The target is a Pop8-like domain-containing protein from Yarrowia, annotated as a subunit of ribonucleases P/MRP. The binding site lies mainly on its strands and mixes aromatic and aliphatic side chains with polar and charged ones.

Target sequence: MHSKVVTQPEWSYFELELTTENNRSQGSLFDILTWNRTITAALSQLYGQVGEALHFDILQHFFAGKRQACIVRVPSDCRDKFQAAVAGFQGSLDSLGSGDLQCGILVVRVSNSMVGVCGPRRF

The binder is a nanobody of 116 residues, starting from: QVQLQESGGGLVQPGGSLRLSCAASGDISNLIILGWYRQSPGKQRELVATILIADSPPHVYSVKGRFTISRENAKNAWYLQMNSLKPEDTGVYYCHALSEDERQSWGQGTQVTVSS

Here is the predicted structure of the unmutated complex.
């Protein structure tokens, strides 16, 4: 085993997809601010003001097929809290036509909690 | 500073296949996302395929189901295999890399033309 040198914080990485009621159209590609608002809403919904302070970085956003998707990272010790909030999120979006569209977040993948076993977790 | 150079573009008939290569040089030690984007005439640049390499094993996305992204073990190069090409796939293809400190690097692009 080699000793590990870590010069930066450990991160957990998430692939998220937006789900919609009956897989209805999600419109044009979100800007990064829309994803920021959506994730903050999920955190606030579960944890209130404490959740709004949870750090995350949106690294990439795109369509995965017809769904809005993003790659987000959080500090590794916040992984479980972040996952619970986004996986449990229930919200609404503008729809094509009239009325709000019910939506949620699907956690497609999460970085392995054992990244620090092989990576720069140790000091 | 990371520099990226695409190769492998060209003219191909519908239904054909093409393999793009991206060679990376410079300070590549902190790359966490590798990918391919394309830009068709009159359209915005769009993601085609990407690899999240911050985890083990790397998580791979292929937004276009006919396309496969892969990489060399050392992270010095990655590839886009494009199968069953259609005229709609015509455009300029860019390789892309994101570092852990959130710096992005782009290649200059390689033209892919699928003639009908």
């Amino acid at each position: 085993m080699h000793s590990k040198v870590v010069t930066q914080p450990e991160w957990s990485y998430f692939e998220l997809e937006l789900t919609t009621e009956n897989n209805r159209s999600q419109g044009s590609l979100f800007d990064i601010l829309t994803w920021n608002r959506t994730i903050t809403a999920a955190l606030s919904q579960l944890y209130g003001q404490v959740g709004e302070a949870l750090h995350f970085d949106i690294l990439q956003h795109f369509f995965a097929g017809k769904r809005q998707a993003c790659i987000v990272r959080v500090p590794s010790d916040c992984r479980d809290k972040f996952q619970a909030a986004v996986a449990g999120f229930q919200g609404s979006l503008d729809s094509l036509g009239s009325g709000d569209l019910q939506c949620g977040i699907l956690v497609v993948r999460v970085s392995n909690s054992m990244v620090g076993v092989c990576g720069p977790r140790r000091f | 500073q990371v520099q990226l150079q695409e190769s492998g573009g060209g003219l191909v008939q519908p239904g054909g296949s093409l393999r793009l290569s991206c060679a990376a040089s410079g300070d590549i030690s902190n790359l966490i996302i590798l990918g391919w984007y394309r830009q068709s005439p009159g359209k915005q640049r769009e993601l085609v395929a990407t690899i999240l390499i911050a985890d083990s094993p790397p998580h791979v996305y292929s937004v276009k189901g006919r396309f496969t992204i892969s990489r060399e073990n050392a992270k010095n190069a990655w590839y886009l295999q494009m199968n069953s090409l259609k005229p709609e796939d015509t455009g300029v293809y860019y390789c892309h890399a994101l570092s852990e400190d959130e710096r992005q690097s782009w290649g200059q692009g390689t033209q892919v033309t699928v003639s009908s």

Numbering runs sequentially along each chain and follows no antibody scheme. All structures and binding changes here are computed, and none has been measured. Each design is made from, and compared with, the template, meaning the best design so far. Swaps are always in the binder.

## Design 1: position 50

What happens when T50L puts a nonpolar side chain in CDR2?

Prediction: It comes out ahead and becomes the template. T50 hydrogen-bonds to target Q60, whereas L50 rests against target I71. That hydrophobic pairing may outweigh the lost bond, though binder I33 and Y61 also give up contacts.

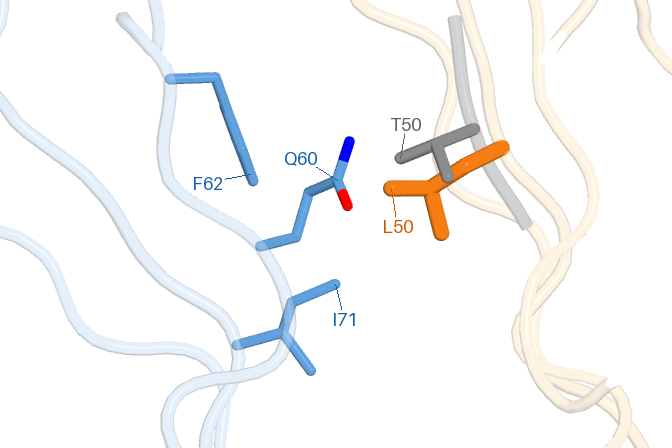
T50L near target Q60, F62 and I71, with the old side chain gray, the new one orange and target residues blue. In every panel, a dashed line is a polar contact in that particular model; the text follows the consensus of the predictions, so the two can differ.

## Design 2: position 32

How does I32V, which trims one carbon in CDR1, affect binding?

Prediction: Predicted affinity is much lower. I32 touches target L59, and with valine the binder cannot be placed reliably. One contact hardly explains so large an effect.

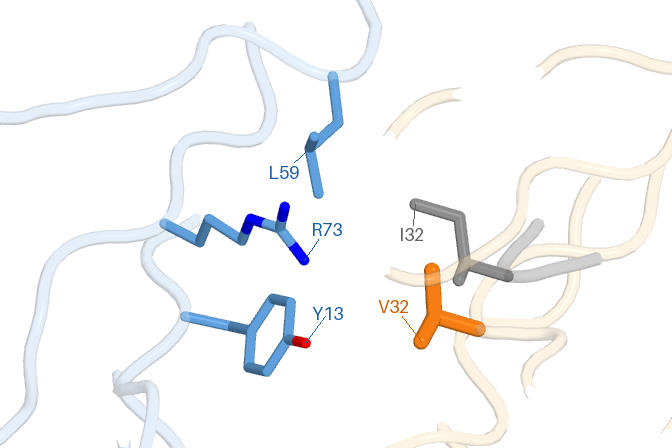
I32V with target Y13, L59 and R73.

## Design 3: position 102

What does E102L do in CDR3?

Prediction: The predicted effect is strongly positive, and the template takes on L102. E102 lies against target L59 and D57, close to the latter's negative charge. Leucine still touches D57, presumably without the repulsion. Binder E100 also gains a hydrogen bond to target W11 and a salt bridge to target R73.

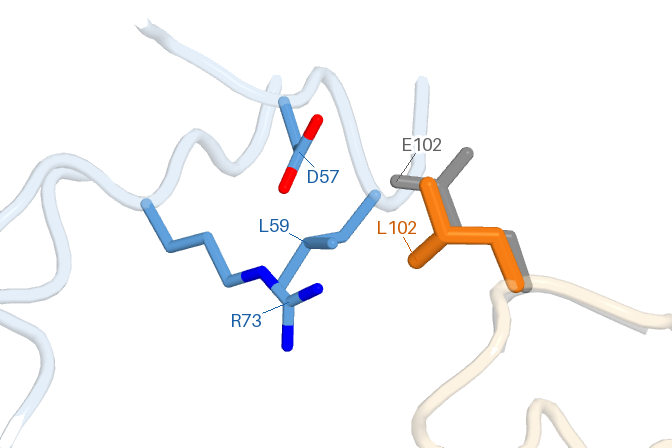
E102L beside target D57, L59 and R73.

## Design 4: position 54

Does A54V, a small enlargement in CDR2, help or hurt?

Prediction: It is expected to hurt. Both side chains touch target Y13, but binder D55 loses its contact there, and E100 loses its W11 bond and R73 salt bridge. The branched valine may nudge the interface out of place.

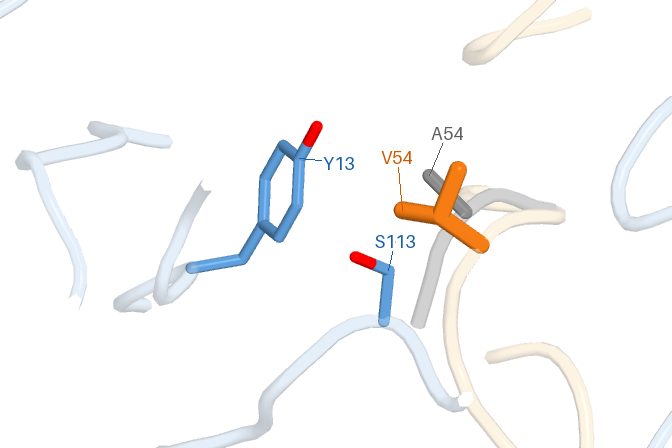
A54V with target Y13 and S113, the old binder overlaid on the new pose.

## Design 5: position 55

How does D55W fare, placing a large ring in CDR2?

Prediction: It comes out far behind. D55 touches target Y13 and S111 and forms a salt bridge with R109. Tryptophan touches all three plus F14, but cannot pair charges. The binder shifts, and its E100 again loses the W11 bond and R73 salt bridge.

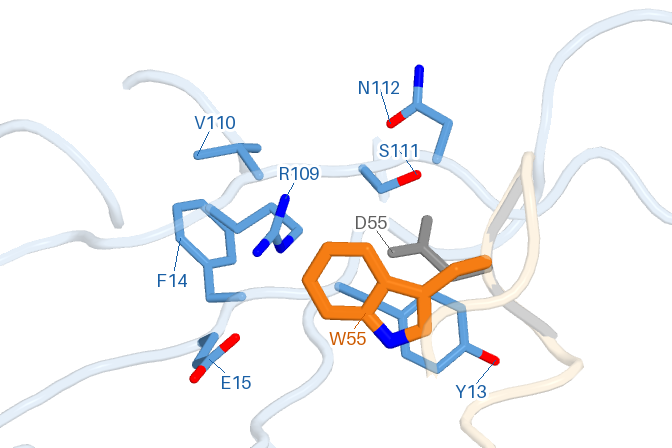
D55W near target Y13, R109 and S111, the old binder overlaid on the new pose.

## Design 6: positions 100 and 102

What follows when E100L + L102F makes CDR3 more hydrophobic?

Prediction: This is a much poorer predicted binder. E100 bonds to target W11 and R73, while L100 only grazes R73. F102 adds target L59 and R73 to leucine's D57 contact. The lost polar bonds are a plausible cause, but the two swaps cannot be separated.

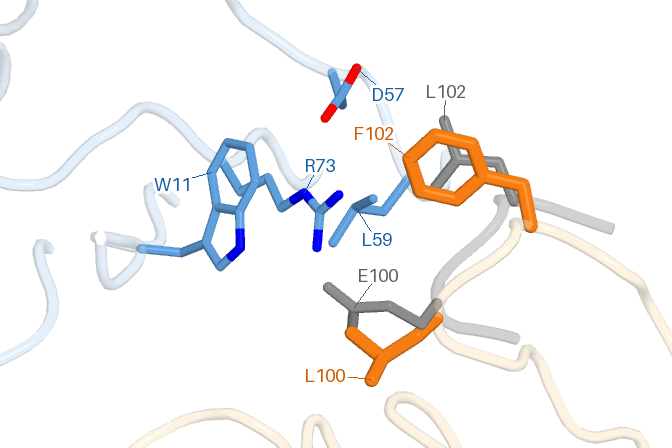
E100L + L102F among target W11, D57, L59 and R73.

## Design 7: position 33

What is the effect of I33F in CDR1?

Prediction: The predicted effect is strongly negative. I33 meets target L59 and Q60, and phenylalanine keeps only Q60. Neighboring binder I32 also loses L59, suggesting that the rigid ring disturbs the fit of this loop.

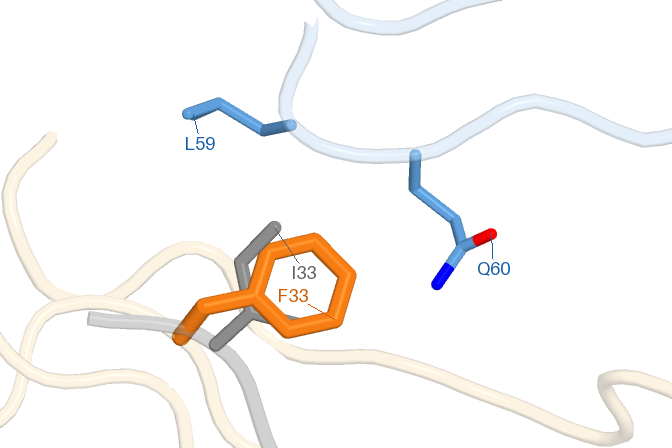
I33F beside target L59 and Q60.

## Design 8: position 102

How does L102Y, with its ring and hydroxyl, compare?

Prediction: Predicted affinity is lower. Where leucine touches only target D57, tyrosine also reaches L59 and R73 and hydrogen-bonds to D57 and R73. However, binder E100 loses its W11 bond and its backbone bond to R73, so the new contacts may come at a neighbor's expense.

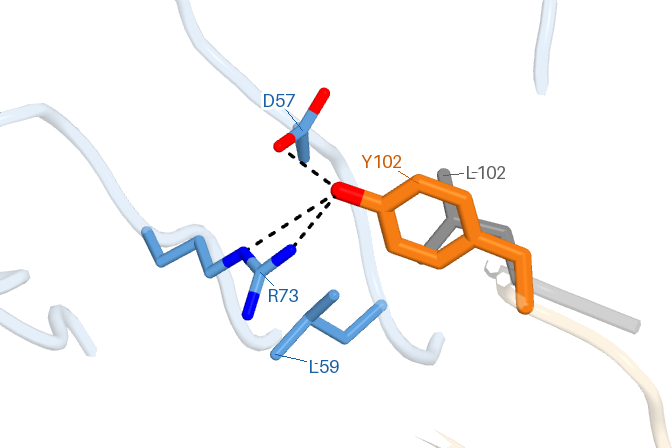
L102Y with target D57, L59 and R73.

## Design 9: position 100

What changes when E100D shortens the acid in CDR3?

Prediction: The two designs are about level, and the template keeps E100. Aspartate retains the salt bridge and backbone bond to target R73. It loses both the W11 bond and the closeness to negatively charged target E10, changes that may be minor or may cancel.

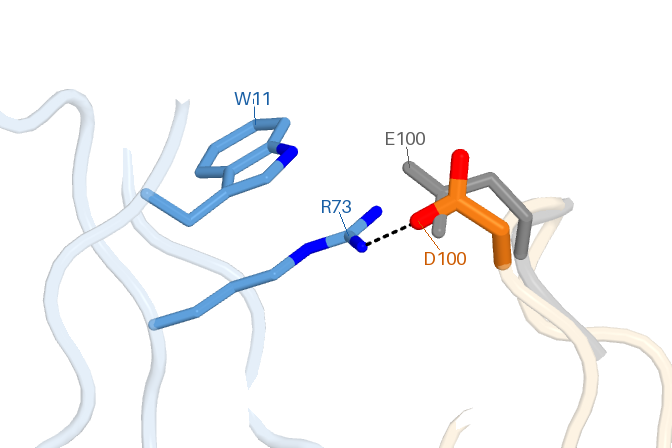
E100D near target W11 and R73.

## Design 10: position 52

What does L52D do by adding a charge to CDR2?

Prediction: It is expected to hurt greatly. L52 lies against target Y13, and the aspartate version has no dependable binding pose. Burying a charge beside that aromatic ring is probably costly.

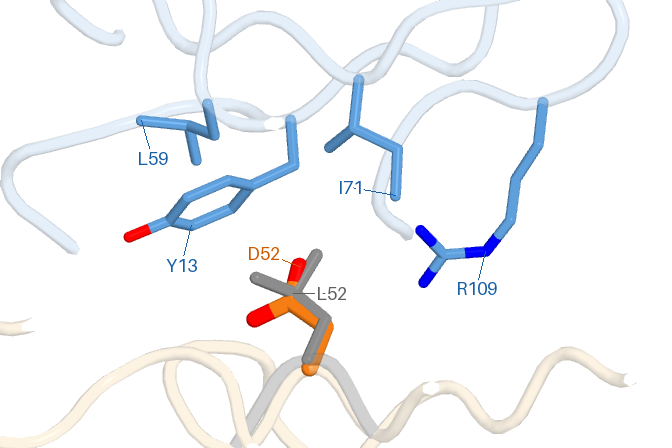
L52D with target Y13, L59, I71 and R109, shown in the template's pose.

## Design 11: position 55

How does D55N, similar in shape but neutral, affect binding?

Prediction: It comes out behind. Asparagine hydrogen-bonds to target S111 but lacks aspartate's Y13 contact and R109 salt bridge, and the binder moves. Since size barely changes, the negative charge seems to matter.

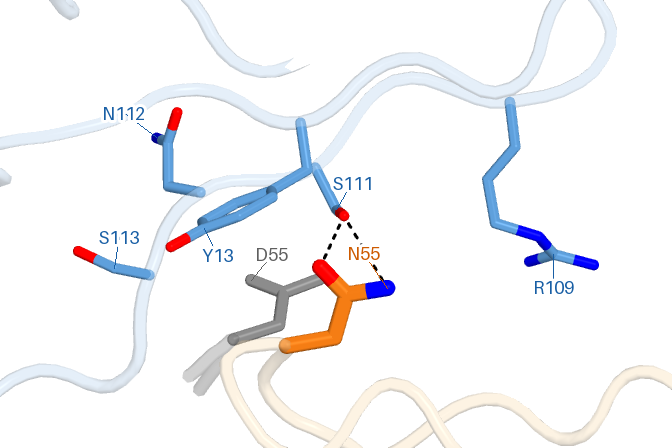
D55N near target Y13, R109, S111 and N112.

## Design 12: positions 50 and 52

Where does L50T + L52E leave the binder?

Prediction: Predicted affinity falls sharply. The template's leucines cover target Q60, I71 and Y13, and without them the pose is uncertain. The acid at 52 would fit the pattern of L52D, but T50 has also done worse than leucine, so both may contribute.

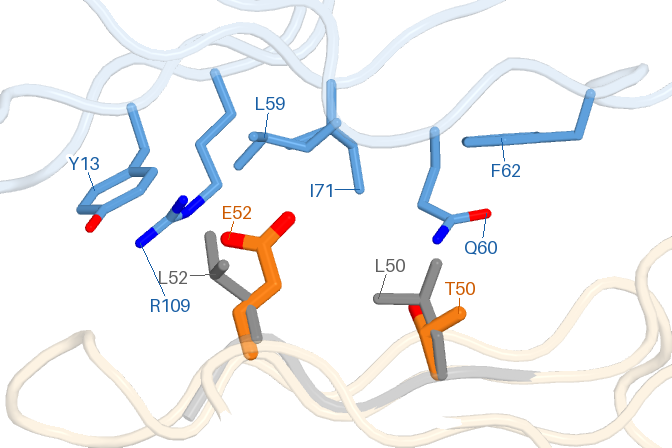
L50T + L52E with target Y13, Q60, F62 and I71, shown in the template's pose.

## Design 13: positions 52 and 56

What comes of L52F + S56G in CDR2?

Prediction: This is a better predicted binder, and both swaps enter the template. F52 extends leucine's Y13 contact to target E15 and I71. S56 has no steady partner, and G56 just brushes target R109. Binder L47, L50 and Y61 gain contacts, while I32, I33 and D55 lose some. The ring may fill the surface better, or glycine may relax the loop; neither swap is tested alone.

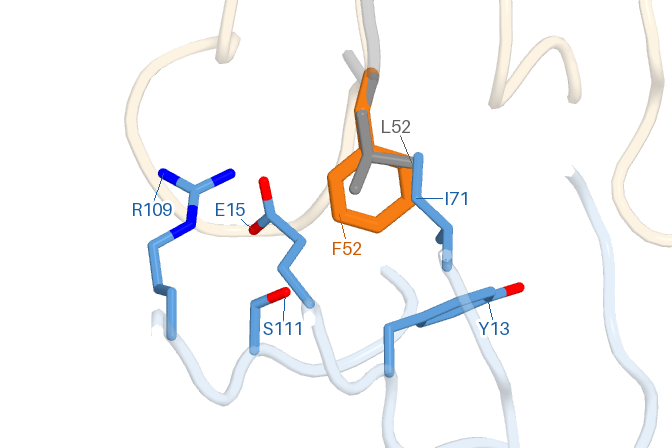
L52F near target Y13, E15 and I71, the old binder overlaid on the new pose.

## Design 14: positions 29 and 56

How does S29I + G56Q, spanning CDR1 and CDR2, turn out?

Prediction: It comes out well behind, by a large margin. Position 29 makes no lasting target contact before or after, and Q56 loses glycine's faint one with target R109. Binder L47, L50 and F52 lose contacts with target Q60, F62 and I71, respectively. An indirect change in loop shape is possible, but the contacts do not identify which swap is responsible.

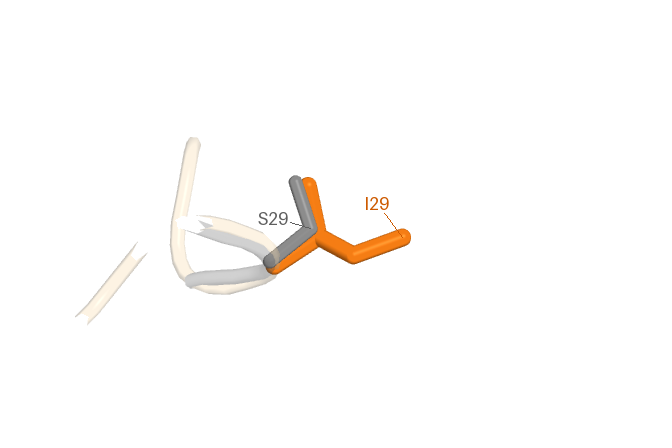
S29I, the old binder overlaid on the new pose, with no target residue close enough to draw.

## Design 15: position 52

What happens when F52D exchanges the ring for an acid?

Prediction: The predicted effect is strongly negative. F52 spans target Y13, E15 and I71, whereas D52 leaves the binder's placement unresolved. Aspartate probably gives up hydrophobic contact while bringing a like charge toward E15.

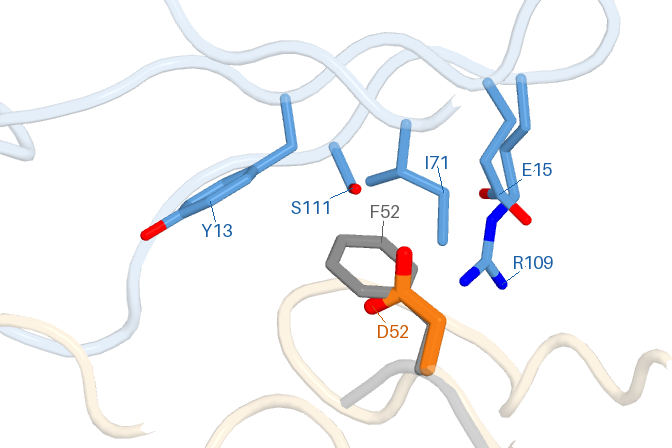
F52D with target Y13, E15 and I71, shown in the template's pose.

## Design 16: position 55

What does reversing the charge with D55K do?

Prediction: Predicted affinity is far lower. In this template, D55 hydrogen-bonds to both the side chain and backbone of target N112. Lysine instead touches target Y13 and bonds to the backbone of W11, apparently a poor trade.

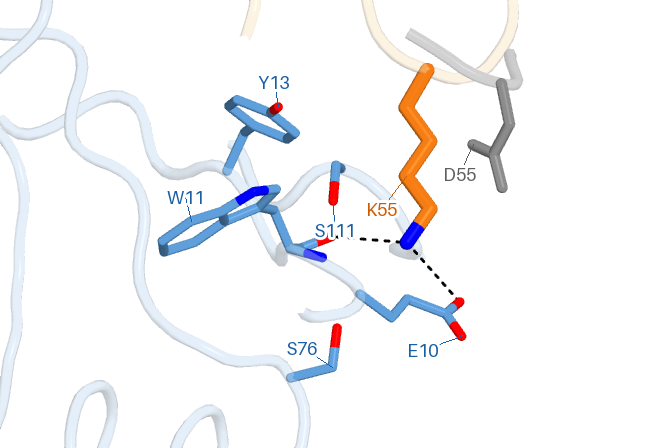
D55K near target W11, Y13 and S111, the old binder overlaid on the new pose.

## Design 17: position 55

And how does the nonpolar ring of D55F fare?

Prediction: It is a much poorer predicted binder. Phenylalanine lies against target Y13 and S111, but aspartate's bonds to N112 disappear and the pose changes. As with tryptophan, ring contacts seem unable to replace the small acid's polar interactions.

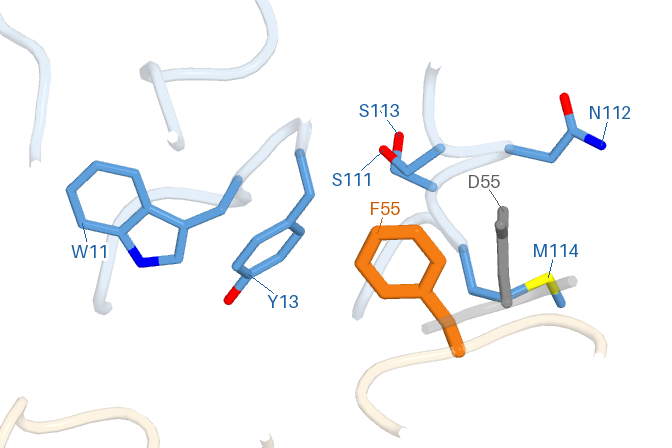
D55F with target Y13, S111 and N112.

## What the target wants

The best design overall is design 13, carrying T50L + L52F + S56G + E102L. It comes out far ahead of the start in the prediction, and its interface is modelled with confidence.

Final sequence: QVQLQESGGGLVQPGGSLRLSCAASGDISNLIILGWYRQSPGKQRELVALIFIADGPPHVYSVKGRFTISRENAKNAWYLQMNSLKPEDTGVYYCHALSEDLRQSWGQGTQVTVSS

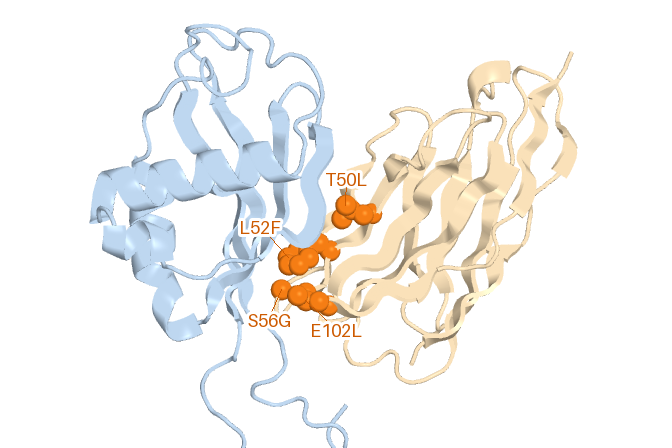
The final complex, with the target pale blue, the binder pale orange and the side chains changed from the start as orange spheres.

The predictions favor a hydrophobic center in CDR2: leucine at 50, against target Q60 and F62 in the final model, and phenylalanine at 52, over target Y13, E15 and I71. Phenylalanine is supported only together with glycine at 56. Around this center they favor a small alanine at 54, aspartate at 55 near target N112, and isoleucine at 32 and 33.

In CDR3, they favor a neutral, aliphatic leucine at 102, near target D57 and R73, and either acid at 100, whose backbone bonds to R73. Binder Y37 bonds to target Q60, and H59 and Y61 to target E15, though these positions are untested.

The changes predicted to hurt are acids at 52, an acid or tyrosine at 102, extra bulk at 33 or 54, shortening at 32, and every tested replacement of D55. Added contacts alone do not ensure higher predicted affinity, particularly when neighboring residues lose theirs.